User: The target is formylmethanofuran dehydrogenase from Candidatus Methanollivieraceae, possibly a single domain of it.

Target sequence: MTFDLTIVTYEDRDIFREEDIFSESYIERAAVIELDEEEMKRYGVSEGENILLHNDDGEVVVKVKRSEEEGGGIGYMPRSPWSSILLSEETKGGILGYKHIKVNAKKTNAPVTDLKVLFK

Starting minibinder: SDEEEAVFWGVVSLLFRLMIDVLREHPGESPKKVFRYFQDEAEELLDEYKDQLDEEDLEELKEKGERVFKQILKKLQ

Here is the predicted structure of the unmutated complex.
């Protein structure tokens, strides 16, 4: 089952200050997408499961976390390599921290995308 | 300000995307060469936002970007 999401990226200063982006601690906090319970039920996904996100700019597998924020068709991701691979490189005019990234999403058994794979 | 804060975090995301793009565009090139490509492109990116960020924010973004990119290059060797 494939579904559409709008990704809203958020700032997390603790994640930003992390010195080692390859640490398990960093990956566990950064390689996630937060969905509210209604969205998880609607799409047949549970907390701790993985989803593949893709658009014309990139693709990435991240782990689902439960969000306390409500929002139909919205997933929250921290600003990180995992969310940034989905950004359009071409859009840099004006004020551009893109907070709204359109993706197609699909439940997957694939593991969270390893950083070494992201950077290949 | 709220506008400056939004620009700062937007640039953080763009720097991560730049790291991905530089590495993917230069497979097999030496780490020193790839780092210089990143430095040049990051400088150009930051220059694009220099009127919207103060000098302290620009230096922080430059330093963080270079530090993270060095870490990535080290891990990929």
């Amino acid at each position: 089952m494939t579904f559409d999401l709008t990704i809203v990226t958020y700032e997390d200063r603790d994640i930003f200050r992390e010195e080692d982006i390859f640490s398990e601690s960093y990956i566990e906090r950064a390689a996630v997408i937060e969905l509210d319970e209604e969205e998880m039920k609607r799409y047949g996904v549970s907390e701790g499961e993985n989803i593949l996100l893709h658009n014309d700019d990139g693709e990435v597998v991240v782990k689902v976390k439960r969000s306390e924020e409500e929002g139909g068709g919205i997933g929250y991701m921290p600003r990180s390599p995992w969310s940034s691979i989905l950004l359009s490189e071409e859009t840099k005019g004006g004020i551009l921290g893109y907070k709204h990234i359109k993706v197609n999403a699909k439940k997957t058994n694939a593991p969270v995308t390893d950083l070494k794979v992201l950077f290949k | 300000s709220d506008e400056e804060e939004a620009v700062f975090w937007g640039v953080v995301s763009l720097l991560f995307r730049l790291m991905i793009d530089v590495l993917r565009e230069h497979p097999g090139e030496s780490p020193k060469k790839v780092f210089r490509y990143f430095q040049d492109e990051a400088e150009e990116l930051l220059d694009e936002y220099k009127d919207q960020l103060d000098e302290e924010d620009l230096e922080e973004l430059k330093e963080k970007g270079e530090r993270v990119f060095k870490q990535i290059l080290k891990k990929l060797q």

All structures and binding changes here are computed predictions, not experimental observations.

Which way does the binder substitution p.Ala6Glu shift affinity?

Reply: Neither way; predicted affinity is about unchanged. Ala6, in the binder's first helix, has no steady target contact. Glutamate forms a salt bridge with target Lys99, without evident benefit. The starting design remains the template, the best design so far.

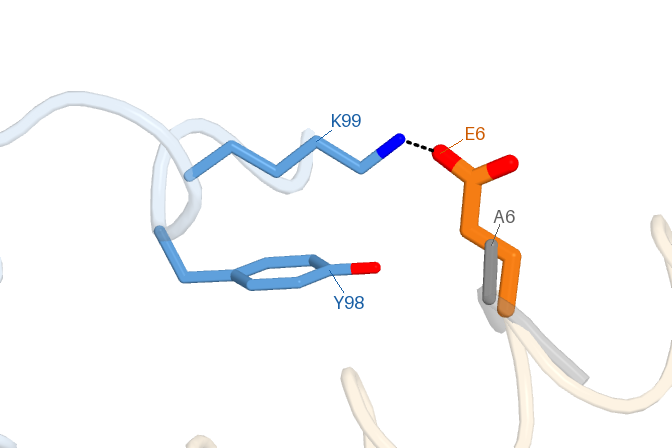
p.Ala6Glu near target Tyr98 and Lys99, with the old side chain gray, the new one orange and target residues blue. These views use one predicted model apiece and draw its polar contacts as dashes; the discussion ignores those that don't recur across predictions.

User: Does the mutant with p.Glu5Phe and p.Trp9Ala outperform the template?

Reply: No, it is predicted to underperform. Phe5 trades a salt bridge with target Arg13 for contact with target Glu11, Arg13 and Phe16. Trp9 touches those residues and target Arg79, whereas alanine keeps only Glu11 and loses the backbone hydrogen bond to Arg79. Either substitution could be responsible, and neither is kept.

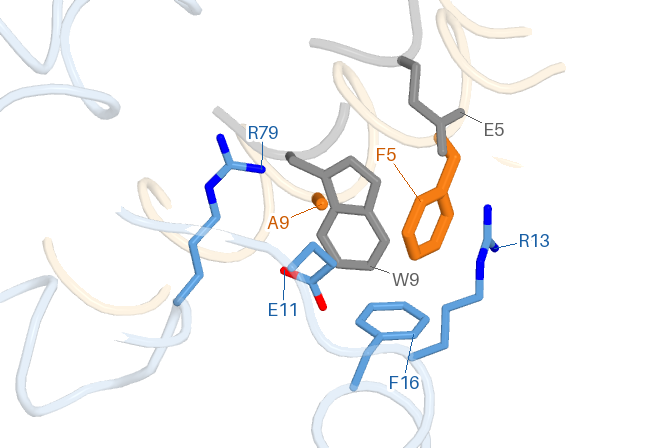
p.Trp9Ala and p.Glu5Phe with target Glu11, Arg13, Phe16 and Arg79.

User: Would the binder bind better or worse after p.Trp9Gly and p.Arg17Lys?

Reply: Better, by prediction, and this mutant becomes the template. Gly9 gives up the tryptophan's packing but retains the backbone hydrogen bond to target Arg79, so the large ring appears dispensable. Lys17 loses arginine's bond to the backbone of target Ile85, but keeps the one to Leu87 and rests against that residue. The credit cannot be divided between them.

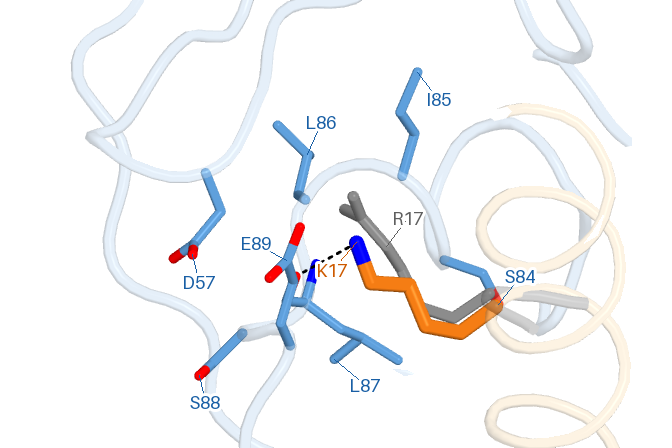
p.Arg17Lys with target Ser84, Ile85 and Leu87.

User: Is p.Ser13Asp something I'd regret ordering?

Reply: Probably; predicted binding gets far worse. Asp13 keeps serine's backbone hydrogen bond to target Ser84 and adds a hydrogen bond to target Thr9, a salt bridge with Arg79 and contact with Leu87. These favorable-looking contacts don't explain the drop, so the template keeps serine.

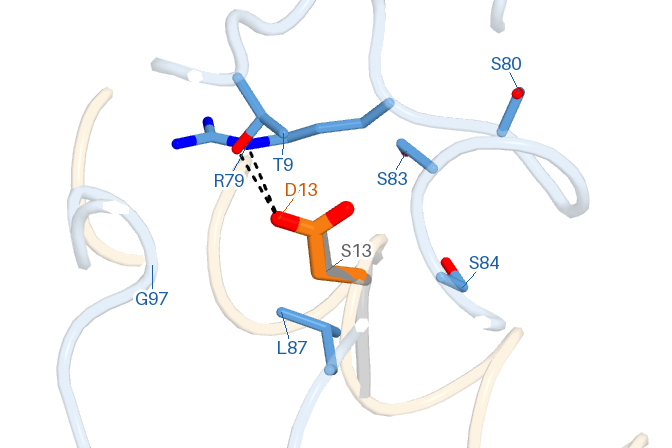
p.Ser13Asp among target Thr9, Arg79, Ser84 and Leu87.

User: Quick check on p.Gly10Ser with p.Arg24Leu: gain, loss or wash?

Reply: A predicted loss. Gly10 only grazes the target, while serine hydrogen-bonds to target Tyr98 and the backbone of Ile95. Further along the helix, Leu24 cannot replace arginine's bonds to the backbone of target Leu118 and Lys120, and loses steady contact. That may be the cost, though the pairing leaves it uncertain. Both are dropped.

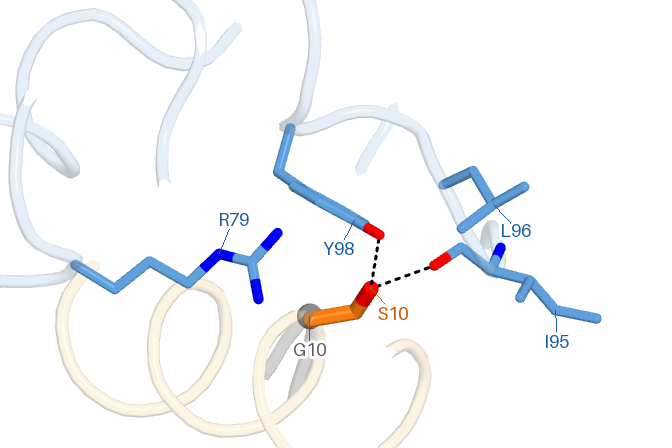
p.Gly10Ser beside target Arg79, Ile95 and Tyr98.

User: Is binding enhanced by p.Phe16Tyr?

Reply: No, it is essentially unaltered in the prediction. Either ring lies against target Ser80 and Pro81, and the added hydroxyl finds no hydrogen-bond partner on the target. The template stays.

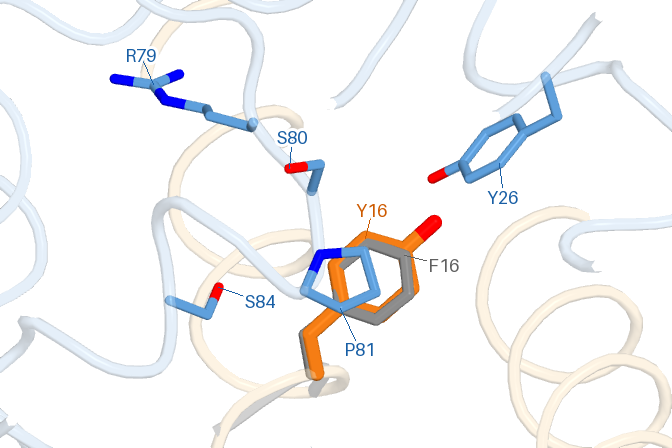
p.Phe16Tyr beside target Arg79, Ser80 and Pro81.

User: In which direction does p.Leu23Ala move affinity?

Reply: Upward; predicted affinity rises. Alanine still touches target Phe119, while binder Arg24 gains contact with target Phe119 and Lys120, and binder Lys75 with target Lys116. A smaller side chain may let this end of the binder settle closer. This mutant is the new template.

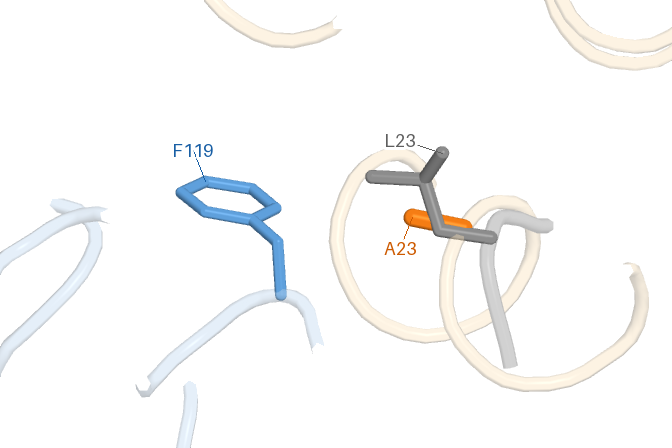
p.Leu23Ala next to target Phe119.

User: Does p.Ala6Glu outperform this new template?

Reply: No, they are predicted to perform alike. Unlike alanine, Glu6 reaches the target, pairing with Lys99 and making a backbone hydrogen bond with Tyr98. Exposed polar contacts may barely repay the water they displace. Ala6 stays.

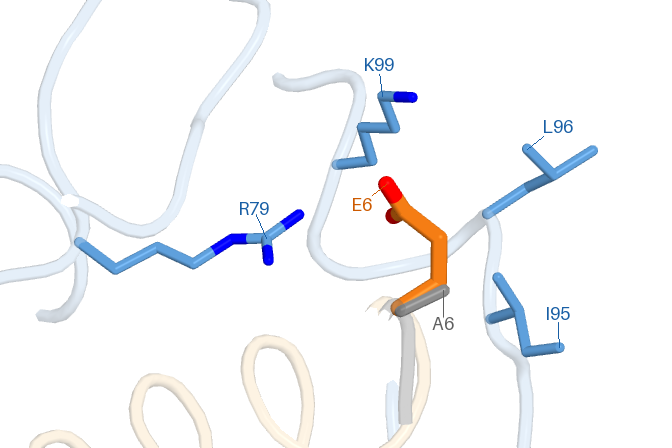
p.Ala6Glu near target Arg79, Ile95, Leu96 and Lys99.

User: Better or worse after p.Glu60Gln?

Reply: Neither; modelled binding is similar. Both side chains lean on target Phe16 from the binder's third helix, a contact that seems not to need the charge. The template keeps Glu60.

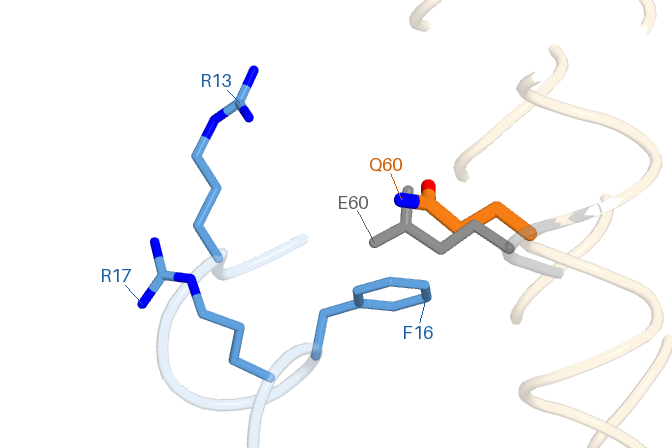
p.Glu60Gln near target Arg13, Phe16 and Arg17.

User: Would I regret ordering p.Ile20Phe, p.Ala23Ser, p.Leu61Met and p.Lys64Arg together?

Reply: Not really; predicted binding is about unchanged. Phe20 extends isoleucine's contact with target Ile85 and Phe119 to Pro81, Ser84 and Leu118. Ser23 hydrogen-bonds to the backbone of target Phe119. Met61 largely withdraws from target Phe16, while Arg64 reproduces lysine's bonds to the target backbone. Binder Ser13 loses its bond to target Ser84. Gains and losses may cancel, and nothing is carried forward.

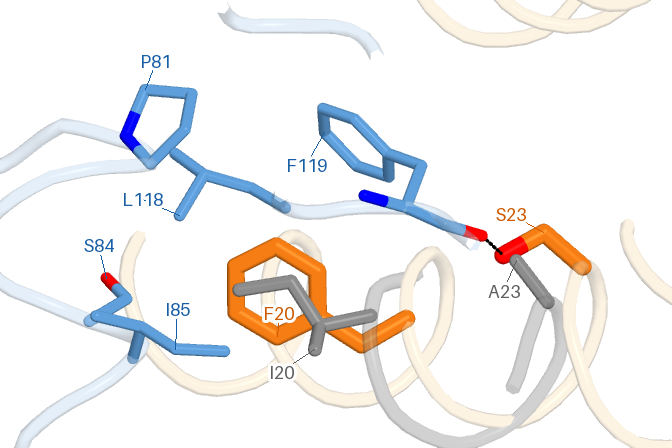
p.Ile20Phe and p.Ala23Ser with target Pro81, Ser84, Ile85, Leu118 and Phe119.

User: Gain, loss or wash for p.Ser13Asp, p.Phe16Tyr, p.Glu66Ile and p.Ile72Val?

Reply: A predicted gain, making this the template. Asp13 again bonds to target Thr9 and Arg79, and now touches Lys99. Tyr16 preserves the ring's contacts, and position 66 has no steady target contact either way. Val72 lets go of target Ile21 but holds Phe22 and Phe119. Elsewhere, binder Asp21 gains a salt bridge with target Lys92.

On an earlier template, Asp13 alone scored far worse and Tyr16 alone was neutral. Aspartate's effect therefore seems to depend on its surroundings, and no single substitution earns the credit.

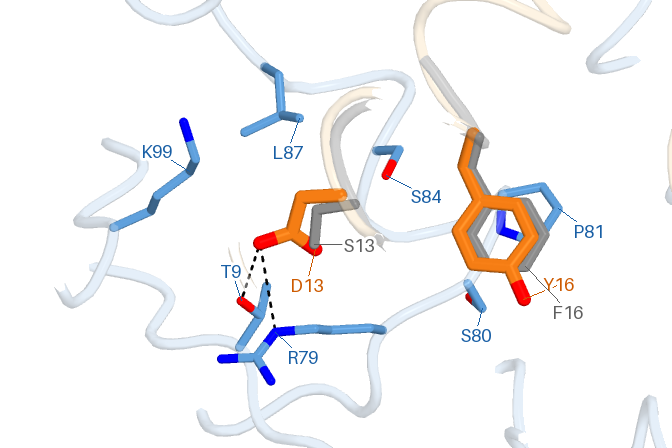
p.Ser13Asp and p.Phe16Tyr with target Thr9, Arg79, Ser80, Pro81 and Lys99.

User: Do p.Lys17Val, p.Val72Ala, p.Lys75Tyr and p.Leu76Gly enhance binding?

Reply: No, predicted binding is greatly diminished. Val17 touches target Lys92, but loses Ser84 and the bond to the Leu87 backbone. In the third helix, Ala72 loses target Phe22, Tyr75 loses Lys116, and Gly76 gives up most of leucine's contact with Lys116, Phe119 and Lys120. Binder Asp13 also loses its bonds to target Thr9 and Ser84. The damage is plausibly shared, and the template stands.

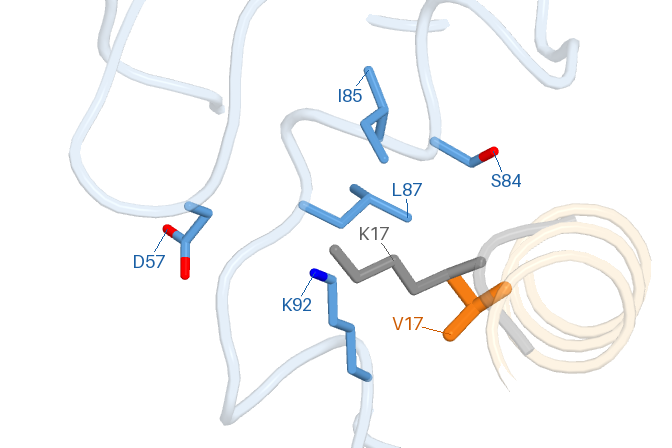
p.Lys17Val with target Ser84, Leu87 and Lys92.

User: Which way do p.Glu3Tyr and p.Asp40Ser push affinity?

Reply: Neither way, according to the prediction. Neither original residue has steady target contact. Tyr3 merely brushes target Leu96, and Ser40, in the second helix, stays clear. Binder Asp21 loses its salt bridge with target Lys92 at no apparent cost. Neither substitution is kept.

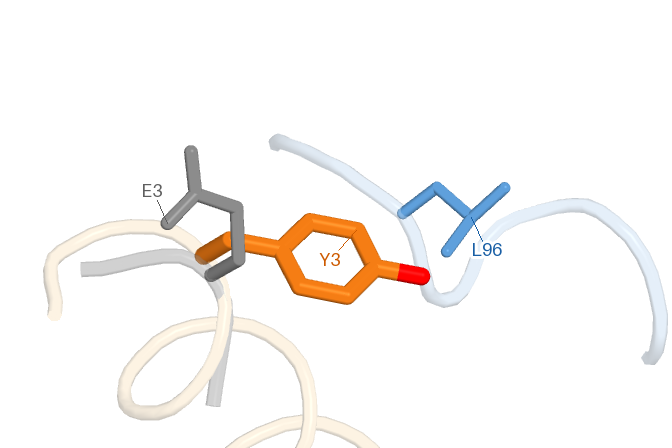
p.Glu3Tyr near target Leu96.

User: Does the mutant with p.Glu44Asp and p.Lys74Glu beat the template?

Reply: No, it is predicted to bind worse. Neither position contacts the target steadily, before or after, so direct contacts don't explain this. Aspartate's lower helix propensity or the added negative charge might matter. Both are left out.

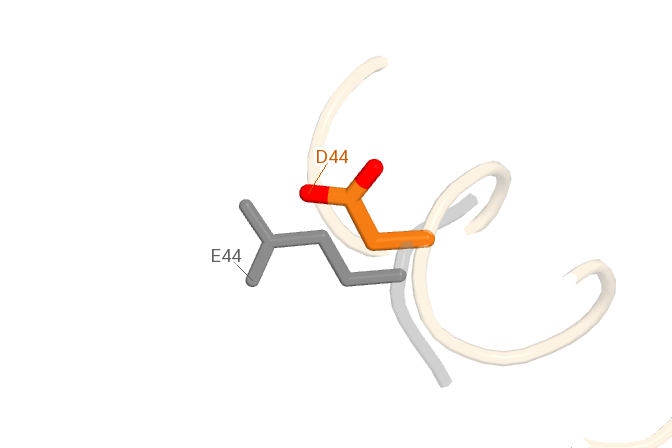
p.Glu44Asp, with no target residue close enough to draw.

User: Would binding be better or worse with p.Asp21Ile and p.Val68Thr?

Reply: Worse, the prediction suggests. Ile21 removes a like-charge approach to target Glu89, but also the salt bridge with target Lys92. Thr68 still touches target Ile21, bringing a hydroxyl to a hydrophobic contact. Nonpolar beside charges and polar beside a hydrocarbon are both plausible mismatches. The template is unchanged.

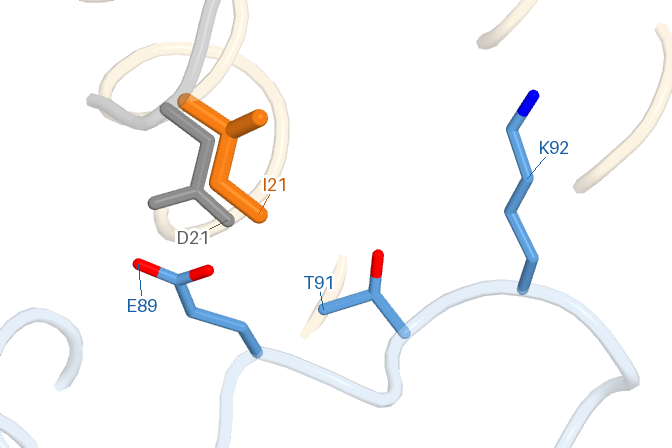
p.Asp21Ile near target Glu89, Thr91 and Lys92.

User: Would I regret ordering p.Ala6Glu on the current template?

Reply: Probably; predicted binding gets worse. Ala6 just skims target Gly97. Glu6 again pairs with target Lys99, while binder Asp13 loses its contact with that lysine and binder Asp21 its bridge to target Lys92. Those contacts also vanish in a neutral mutant, so they are an incomplete explanation. The Glu6 salt bridge helps on no template tried, and alanine stays.

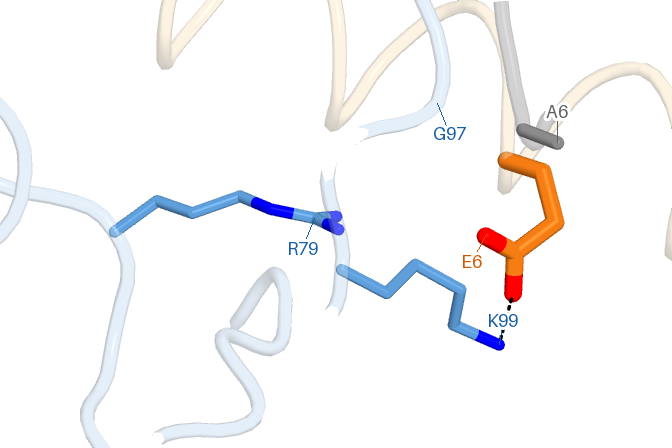
p.Ala6Glu with target Arg79, Gly97 and Lys99.

User: And p.Lys17Arg, p.Ala23His, p.Lys64Pro and p.Gln71Val: gain, loss or wash?

Reply: A large predicted loss. Arg17 bonds to the backbone of target Ile85 instead of Leu87. His23 adds a bond to the backbone of target Phe119, but restores bulk, and binder Arg24 loses its contact with that residue. Pro64 and Val71 forfeit hydrogen bonds to the target backbone, at Phe16 and at Glu19 and Ile21 respectively. Proline may also distort the third helix. The causes cannot be separated, and none of the substitutions is kept.

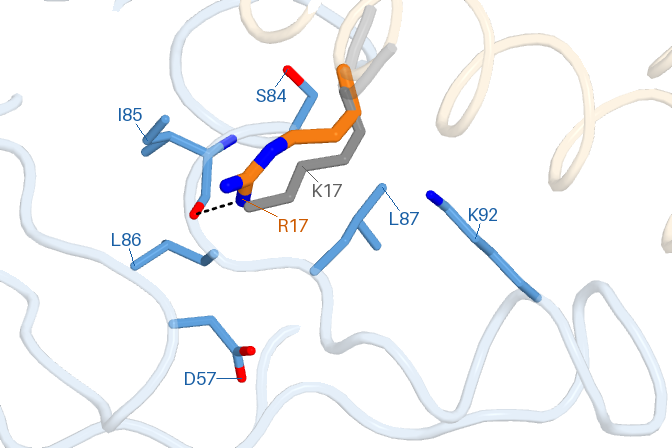
p.Lys17Arg with target Ser84, Ile85 and Leu87.

User: Which design is best overall?

Reply: The template carrying p.Trp9Gly, p.Ser13Asp, p.Phe16Tyr, p.Arg17Lys, p.Leu23Ala, p.Glu66Ile and p.Ile72Val. It is predicted to bind far better than the start, with a confidently modelled interface.

Final sequence: SDEEEAVFGGVVDLLYKLMIDVAREHPGESPKKVFRYFQDEAEELLDEYKDQLDEEDLEELKEKGIRVFKQVLKKLQ

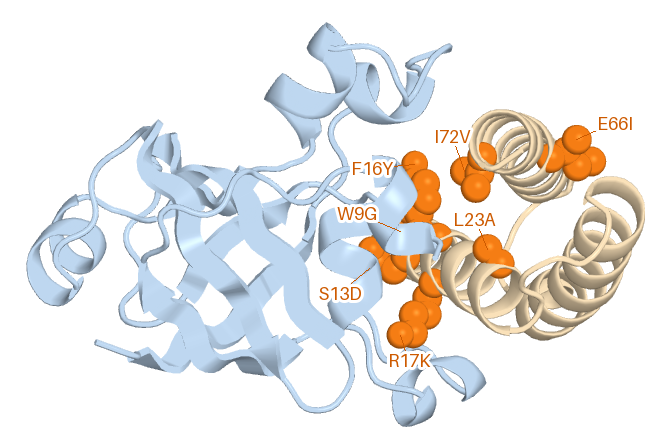
The final complex, with the target pale blue, the binder pale orange and side chains that differ from the start as orange spheres.

User: What does this target want from a binder?

Reply: The predictions favor hydrophobic packing combined with hydrogen bonds to the target's backbone. In the binder's first helix, that means an aromatic ring at 16 against target Pro81, a hydrophobic residue at 20 against Ile85 and Phe119, and a small one at 23, where alanine gives the only gain traceable to a single substitution. Long, basic Lys17 and Arg24 reach the target backbone at Leu87 and around Leu118. Gly9 suffices beside target Arg79, while Asp13 suits that site only in some sequence contexts.

In the third helix, the predictions favor hydrogen-bond donors at 64 and 71 along the target stretch from Phe16 to Ile21. They also favor aliphatic residues at 68, 72 and 76 against target Ile21, Phe22 and Phe119.

They argue against bulk at 23, proline within a helix, stripping side chains from 72 and 76, and hydrophobic replacements at 17, 21, 24 or 71, although most of that evidence comes from combined substitutions. An extra salt bridge, such as the one from position 6, is no guarantee of better predicted binding.